# Side-chain trials for a nanobody against a Spo0A C-terminal domain

The site on this Spo0A C-terminal domain-containing protein from Eubacteriales mixes greasy and polar chemistry across helices and loops. A binder has to cover exposed leucines and isoleucines while accommodating the amides and carboxylates beside them. All structures and mutation effects here were computed, not measured.

Target sequence: MMTNKIYGLLSSLGITANYAGFFYVADAVSMAFSDTGNLLLVTKRLYPQIAKRYNTSAKNVERNIRTIINVAWENNPQLLVDLAQNPLPCKPTPSEFIAILTISLLHSESA

Starting nanobody: QVQLVESGGGLVQPGGSLRLSCAASGFALSDAFSSWVRQAPGEGFEWVSSITKYGKTFDGDSAKGRFTTSRDDAKNTLYLQMSNLQPEDTGVYYCATIRFTRTRGLQISWGQGTQVTVSS

Modelled complex:
């Protein structure tokens, strides 16, 4: 639904489709955009669903998301701060990263 | 120090109404993304509704047309007004928040839940 917007946001953070985490985060954000309860239950709901879709484990999903967070933090930490609309003294956890992206898109949604 | 306390649950007949409250302390709800979530016996969690820090609301399928989420910033309290309740709405209702802490990043907090029972 918001696929191109999510891809553009990840690209702005320096993340490209050669990272497995690119697709994992895009799916996580899309699911959470459609059902915001997913932001409360990332480990219990999002990771297992993504792991099943990509025939991998929830642990591997989380690992790959941490990798792209490192890339984003190195390339454009100010964009993450702007999206969070709050200071970020340290790089976000995977759950925080997914929440930052999703809530930012929800705020930009037209009625 | 951070606390969310739900209240207002109880026994109600089908078609009835309840208003749930979630009193927050230790942080301002106007700085948080807040949600109502419910759990029926033997079921997983179901998202009911959310409200952004700016007051924009998002409703799950079960809430549309029947439930209204609102926030009173002066009382630091989140509300869920439920109408036309049915037995399928029976469960424990939780408020949960996503907010920024001064120590680090976003943090998720849950209340203890309040029981809603819809039965004749």
């Amino acid at each position: 639904m918001m696929t191109n917007k999510i891809y553009g946001l990840l690209s702005s953070l320096g993340i490209t489709a050669n990272y497995a985490g690119f697709f994992y985060v895009a799916d996580a954000v899309s699911m959470a955009f459609s059902d915001t309860g997913n932001l409360l239950l990332v480990t219990k709901r999002l990771y297992p669903q993504i792991a099943k879709r990509y025939n991998t484990s929830a642990k591997n999903v989380e690992r790959n998301i941490r990798t792209i967070i490192n890339v984003a933090w190195e390339n454009n930490p100010q964009l993450l701060v702007d999206l969070a609309q709050n200071p970020l003294p340290c790089k976000p956890t995977p759950s925080e990263f997914i929440a930052i992206l999703t809530i930012s898109l929800l705020h930009s949604e037209s009625a | 120090q951070v606390q969310l306390v739900e209240s207002g649950g109880g026994l109600v007949q089908p078609g009835g109404s309840l208003r749930l409250s979630c009193a927050a302390s230790g942080f301002a709800l106007s700085d948080a993304f807040s949600s109502w979530v419910r759990q029926a016996p033997g079921e997983g969690f179901e998202w009911v509704s959310s409200i952004t820090k700016y007051g924009k609301t998002f409703d799950g399928d079960s809430a549309k047309g029947r439930f209204t989420t609102s926030r009173d910033d002066a009382k630091n309290t989140l509300y869920l007004q439920m109408s036309n309740l049915q037995p399928e709405d029976t469960g424990v209702y939780y408020c949960a928040t996503i907010r920024f802490t001064r120590t680090r990043g976003l943090q998720i907090s849950w209340g203890q839940g309040t029981q809603v029972t819809v039965s004749s």

Numbering runs sequentially along each chain, without an antibody scheme. Each candidate was made from the reference, the best design up to that point, and compared with it. Mutations always refer to the binder.

## 1. L106M

Seemingly, the L106M candidate's predicted affinity was higher than the starting design's. In CDR3, Leu106 had touched target Glu96 and hydrogen-bonded to it through the backbone. Methionine kept both interactions and also reached target Ser95, plausibly because it is longer and more flexible. This became the reference.

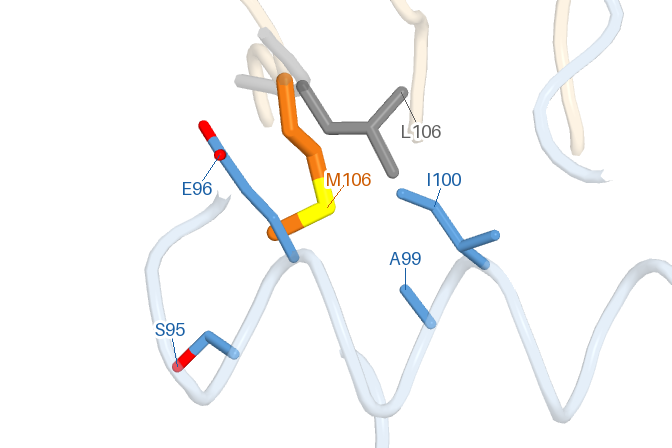
L106M, with the old side chain in gray, the new one in orange, and target Ser95, Glu96, Ala99 and Ile100 in blue. The close-ups each come from a single predicted structure, whose polar contacts are dashed; the text follows the consensus of the predictions, so the two can differ.

## 2. G105N

With G105N applied, predicted binding went up. This CDR3 glycine had only grazed the target. Asparagine lay against target Leu88, Cys90 and Glu96, hydrogen-bonding to Glu96 and the Cys90 backbone, so its amide appeared to bridge loop and helix. Binder Met106 lost its backbone hydrogen bond but gained target Ala99. The mutation was kept.

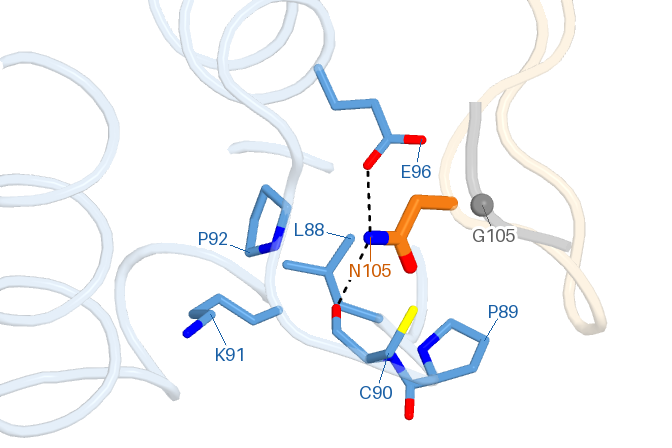
G105N beside target Leu88, Cys90 and Glu96.

## 3. A96G

The A96G candidate probably bound far worse, according to the prediction. Ala96 in CDR3 had rested against target Leu40, whereas glycine made no lasting contact. Losing the methyl may have left a gap or loosened the base of the loop. The reference stood.

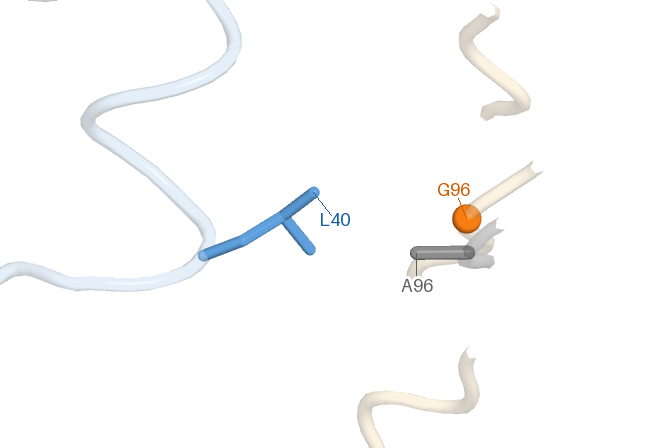
A96G next to target Leu40.

## 4. R102Y

The computed affinity of R102Y seemed about the same as the reference's. Arginine and tyrosine at this CDR3 position both leaned on target Pro87, suggesting that the contact did not need a charge. Arg102 stayed.

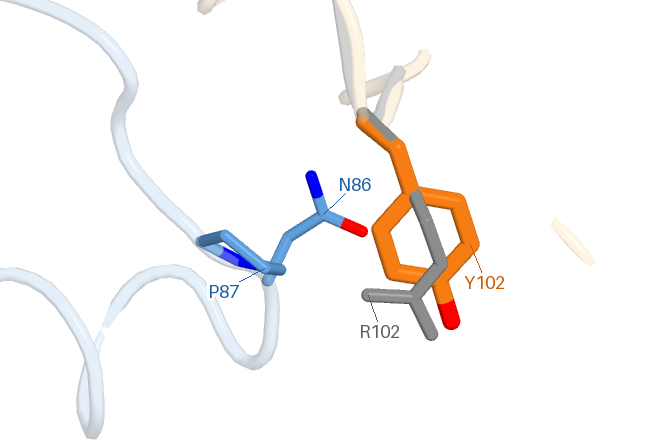
R102Y near target Asn86 and Pro87.

## 5. F33I

When F33I was applied, modelled binding dropped sharply. The CDR1 phenylalanine had spanned target Thr36, Ile103 and Leu106, while isoleucine reached only Ile103. Its shorter, β-branched shape may have fitted poorly between the helices. It was discarded.

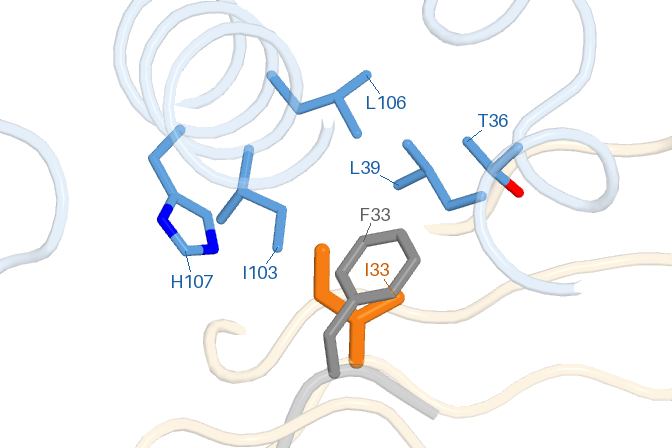
F33I among target Thr36, Ile103 and Leu106.

## 6. F33L, T52I, F58L

The candidate combining F33L, T52I and F58L was predicted to bind better. Leu33 only brushed target Leu106, so lost ring contacts alone could hardly explain the F33I result. In CDR2, Ile52 kept threonine's contact with target His107 using a more hydrophobic side chain, and Leu58 kept phenylalanine's with target Leu106. The contacts did not explain the gain or single out a mutation. All three entered the reference.

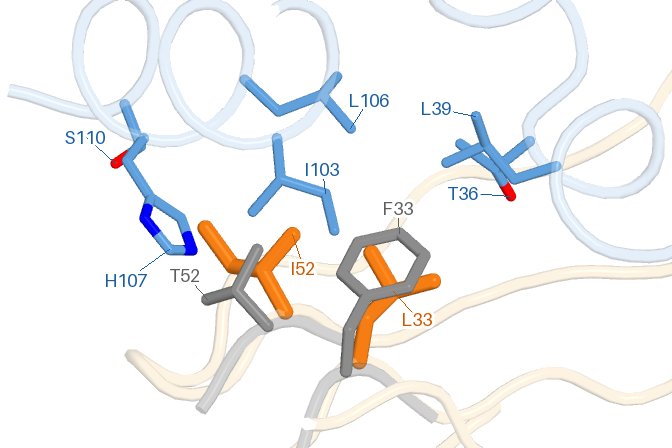
F33L and T52I near target Thr36, Ile103, Leu106 and His107.

## 7. A96G, F100L, N105M

With A96G, F100L and N105M, predicted affinity appeared far lower. Gly96 hardly reached target Leu40. In CDR3, Leu100 kept target Asn86 but exchanged Ile100 for Ala84, while Met105 stayed against target Leu88 and Glu96 without asparagine's hydrogen bonds. A96G had been costly alone, but the loss could not be apportioned. None was kept.

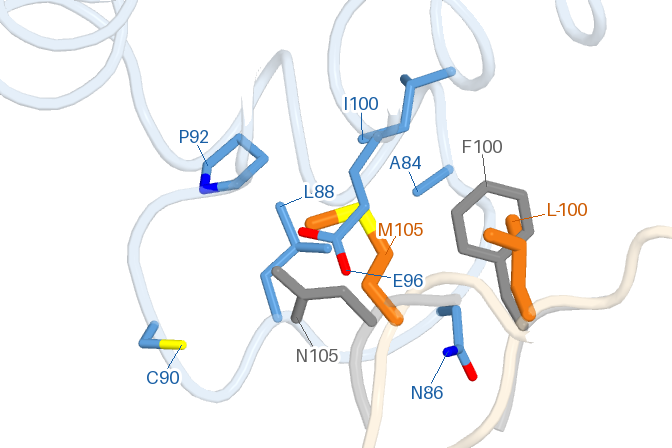
N105M and F100L with target Asn86, Leu88, Glu96 and Ile100.

## 8. F100V

Applying F100V sent predicted binding down steeply. Phe100 had touched target Asn86 and Ile100, but valine retained only Asn86, and binder Thr101 lost its backbone hydrogen bond to that residue. The ring probably supplied reach and steadied the loop, and it was retained.

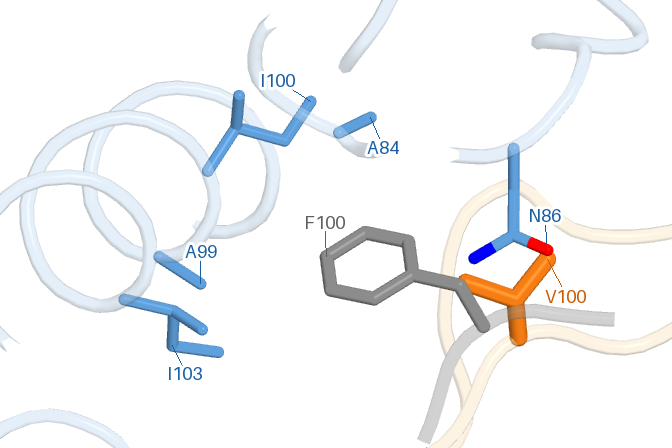
F100V near target Asn86 and Ile100.

## 9. Y54L, F100A, I108L

The Y54L, F100A and I108L candidate was expected to bind far worse. In CDR2, leucine gave up Tyr54's hydrogen bond to target Gln85 and most of its contact with His107. Ala100, like valine, missed target Ile100. Leu108 in CDR3 sat more firmly on target Leu40, apparently without compensating. The set was dropped.

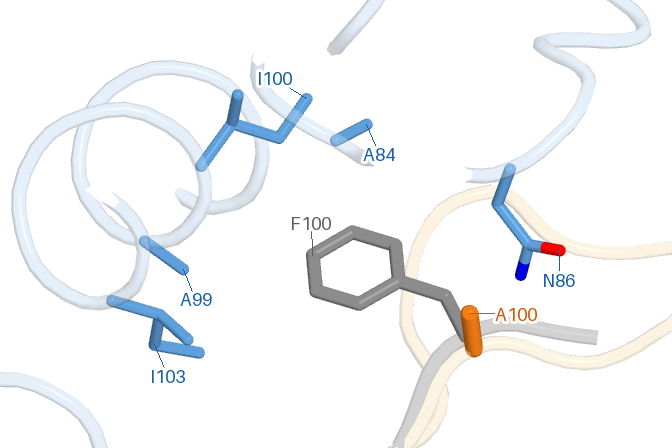
F100A near target Asn86 and Ile100.

## 10. L33F, A96I, R102H

For L33F, A96I and R102H together, computed affinity was much lower. Phe33 recovered target Thr36, Ile103 and Leu106, Ile96 still met target Leu40, and His102 settled against target Pro87. These contacts did not account for the decline, although crowding at binder position 96 was possible. The reference was unchanged.

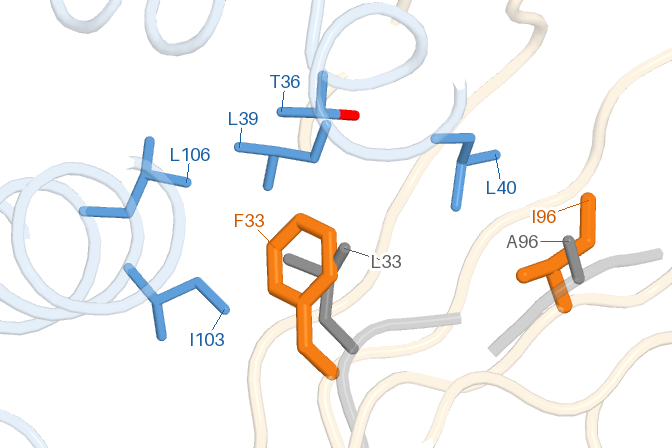
L33F and A96I with target Thr36, Leu40, Ile103 and Leu106.

## 11. L58R, N105G, M106L

Once L58R, N105G and M106L were applied, predicted binding fell. Arg58 added a salt bridge to target Glu109 and a hydrogen bond to the target's Phe33 backbone. The two reversions surrendered contacts with target Leu88, Cys90, Ser95 and Ala99, and binder Trp47 and Ser50 lost their hydrogen bonds to target Thr36. These losses may have masked any benefit from arginine. Nothing carried forward.

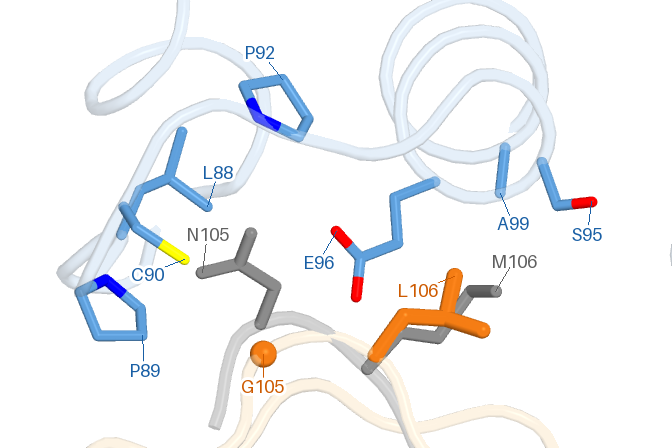
N105G and M106L beside target Leu88, Cys90, Ser95, Glu96 and Ala99.

## 12. N105W

The N105W candidate probably bound worse, as modelled. Tryptophan covered target Ala84, Leu88, Glu96 and Ile100 but lacked asparagine's hydrogen bonds, and binder Phe100 lost touch with target Ile100. The bulky ring may have intruded on its neighbour. Asn105 stayed.

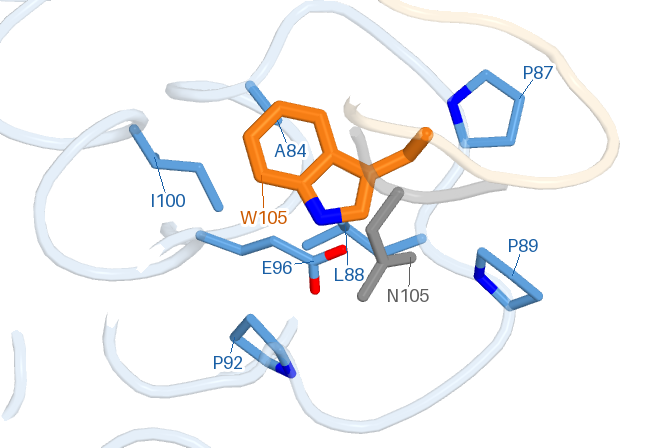
N105W among target Ala84, Leu88, Glu96 and Ile100.

## 13. N105Y

Seemingly, N105Y had lower predicted affinity than the reference. Tyrosine spread from target Ala84 to Ile100 and bonded to Glu96 through its backbone, while binder Arg104 gained a salt bridge to that glutamate. However, the link to target Cys90 vanished, as did the CDR2 hydrogen bonds to target Gln85. Extra surface apparently could not replace a well-placed amide, and tyrosine was set aside.

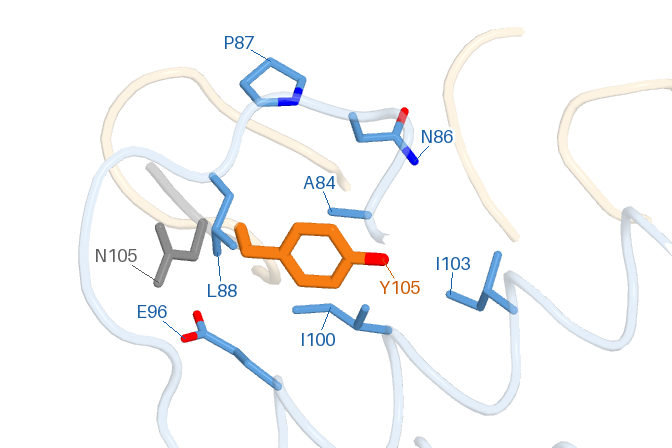
N105Y among target Ala84, Asn86, Leu88, Glu96 and Ile100.

## 14. S35L, L58F, F100V

With S35L, L58F and F100V applied, expected binding went down, and the nanobody docked differently. In CDR1, Ser35 had skimmed target Thr36 and Leu40, but leucine found no stable partner. Phe58 met target His107 instead of Leu106, and Val100 moved to target Pro87 and Pro89. The shift obscured individual effects, and the reference stood.

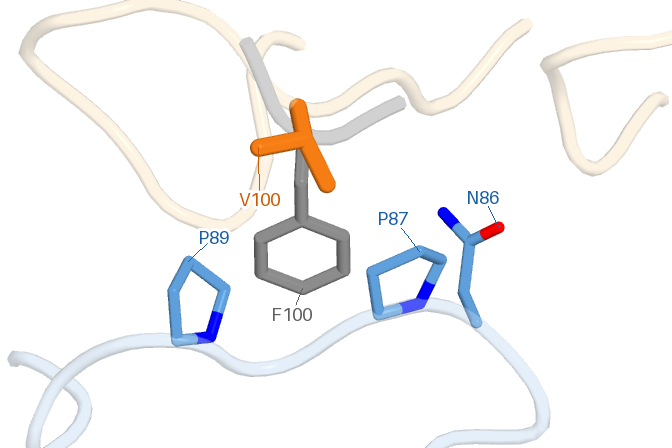
F100V near target Asn86, Pro87 and Pro89, with the old binder laid onto the new pose.

## 15. T103N

The T103N candidate was predicted to bind about equally well. Both small polar residues only grazed target Pro89, suggesting that this CDR3 position was peripheral. Thr103 remained.

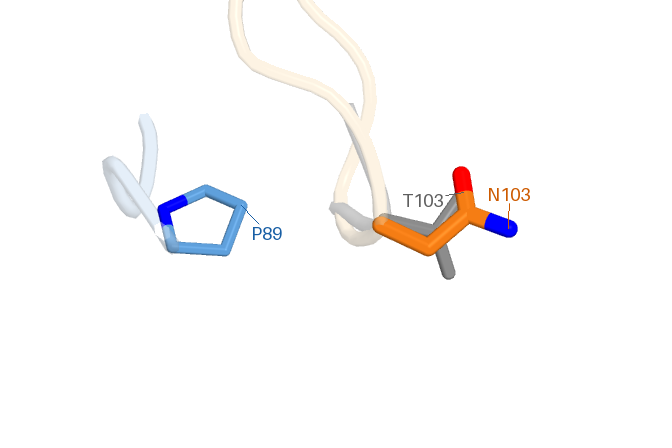
T103N near target Pro89.

## 16. F100W

The modelled affinity of F100W was lower than the reference's. Tryptophan preserved the contacts with target Asn86 and Ile100, but binder Lys53 and Tyr54 lost their hydrogen bonds to target Gln85, and Thr101 lost its bond to target Asn86. The larger ring may have disturbed the fit against that loop. Phe100 stayed.

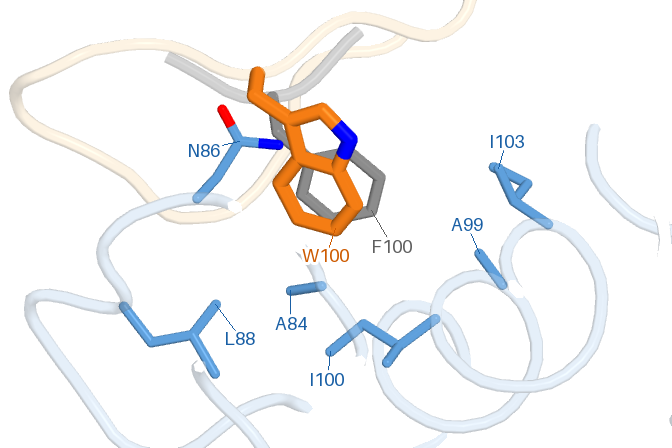
F100W near target Asn86 and Ile100.

## 17. I52T, Y54K, M106L

When I52T, Y54K and M106L were applied, predicted binding fell a long way. Thr52 still touched target His107, but Lys54 kept neither that contact nor tyrosine's hydrogen bond to target Gln85. Leu106 gave up target Ser95 and Ala99. Both CDR2 and CDR3 thus lost contacts, leaving the shares uncertain. None was adopted.

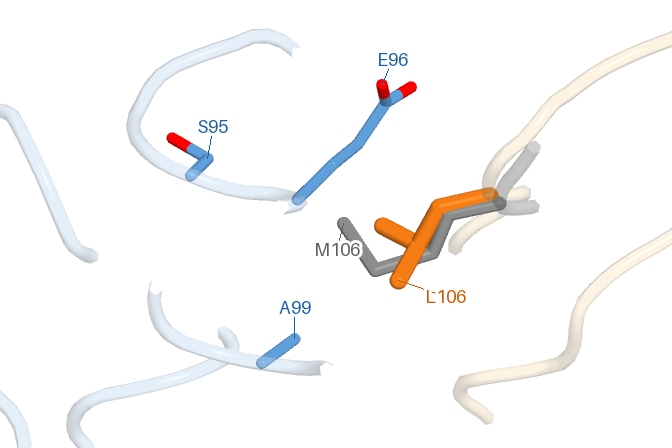
M106L beside target Ser95, Glu96 and Ala99.

## The best design and what the target favors

Candidate 6 was the best overall, carrying F33L, T52I, F58L, G105N and L106M. It was predicted to bind far better than the start, with a confidently modelled interface.

Final nanobody: QVQLVESGGGLVQPGGSLRLSCAASGFALSDALSSWVRQAPGEGFEWVSSIIKYGKTLDGDSAKGRFTTSRDDAKNTLYLQMSNLQPEDTGVYYCATIRFTRTRNMQISWGQGTQVTVSS

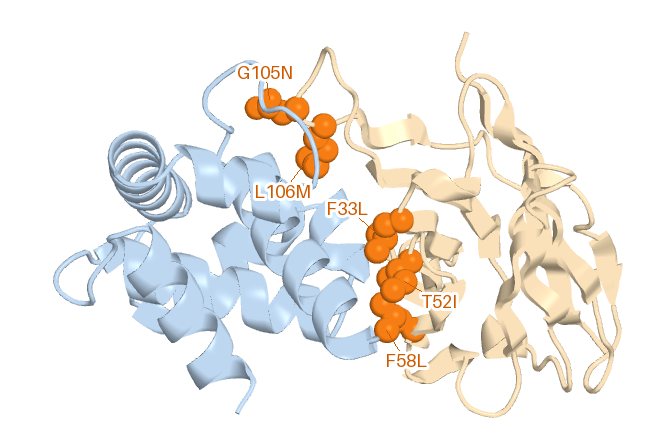
The final complex, with the target in pale blue, the binder in pale orange and the side chains changed from the start as orange spheres.

In CDR3, the predictions favored a compact amide, Asn105, bridging target Cys90 and Glu96, and a flexible Met106 along target Ser95, Glu96 and Ala99. They also favored the intermediate-sized ring of Phe100 against target Asn86 and Ile100, and the methyl of Ala96 against target Leu40. Binder positions 102 and 103 tolerated the single mutations tried.

In CDR2, the best design placed Lys53 and Tyr54 in hydrogen bonds with target Gln85, and aliphatic Ile52 and Leu58 against target His107 and Leu106, although none was tested alone. Binder Phe45, Trp47, Ser50, Ile98 and Trp110 covered the target's stretch from Asp35 to Leu41 and were never varied.

The predictions argued against glycine at binder position 96, isoleucine at 33, valine or tryptophan at 100, and large aromatics at 105. Replacing Tyr54 was also disfavored, though only in combinations. Overall, they favored side chains sized to fit without disrupting hydrogen bonds to the target's Gln85–Cys90 loop.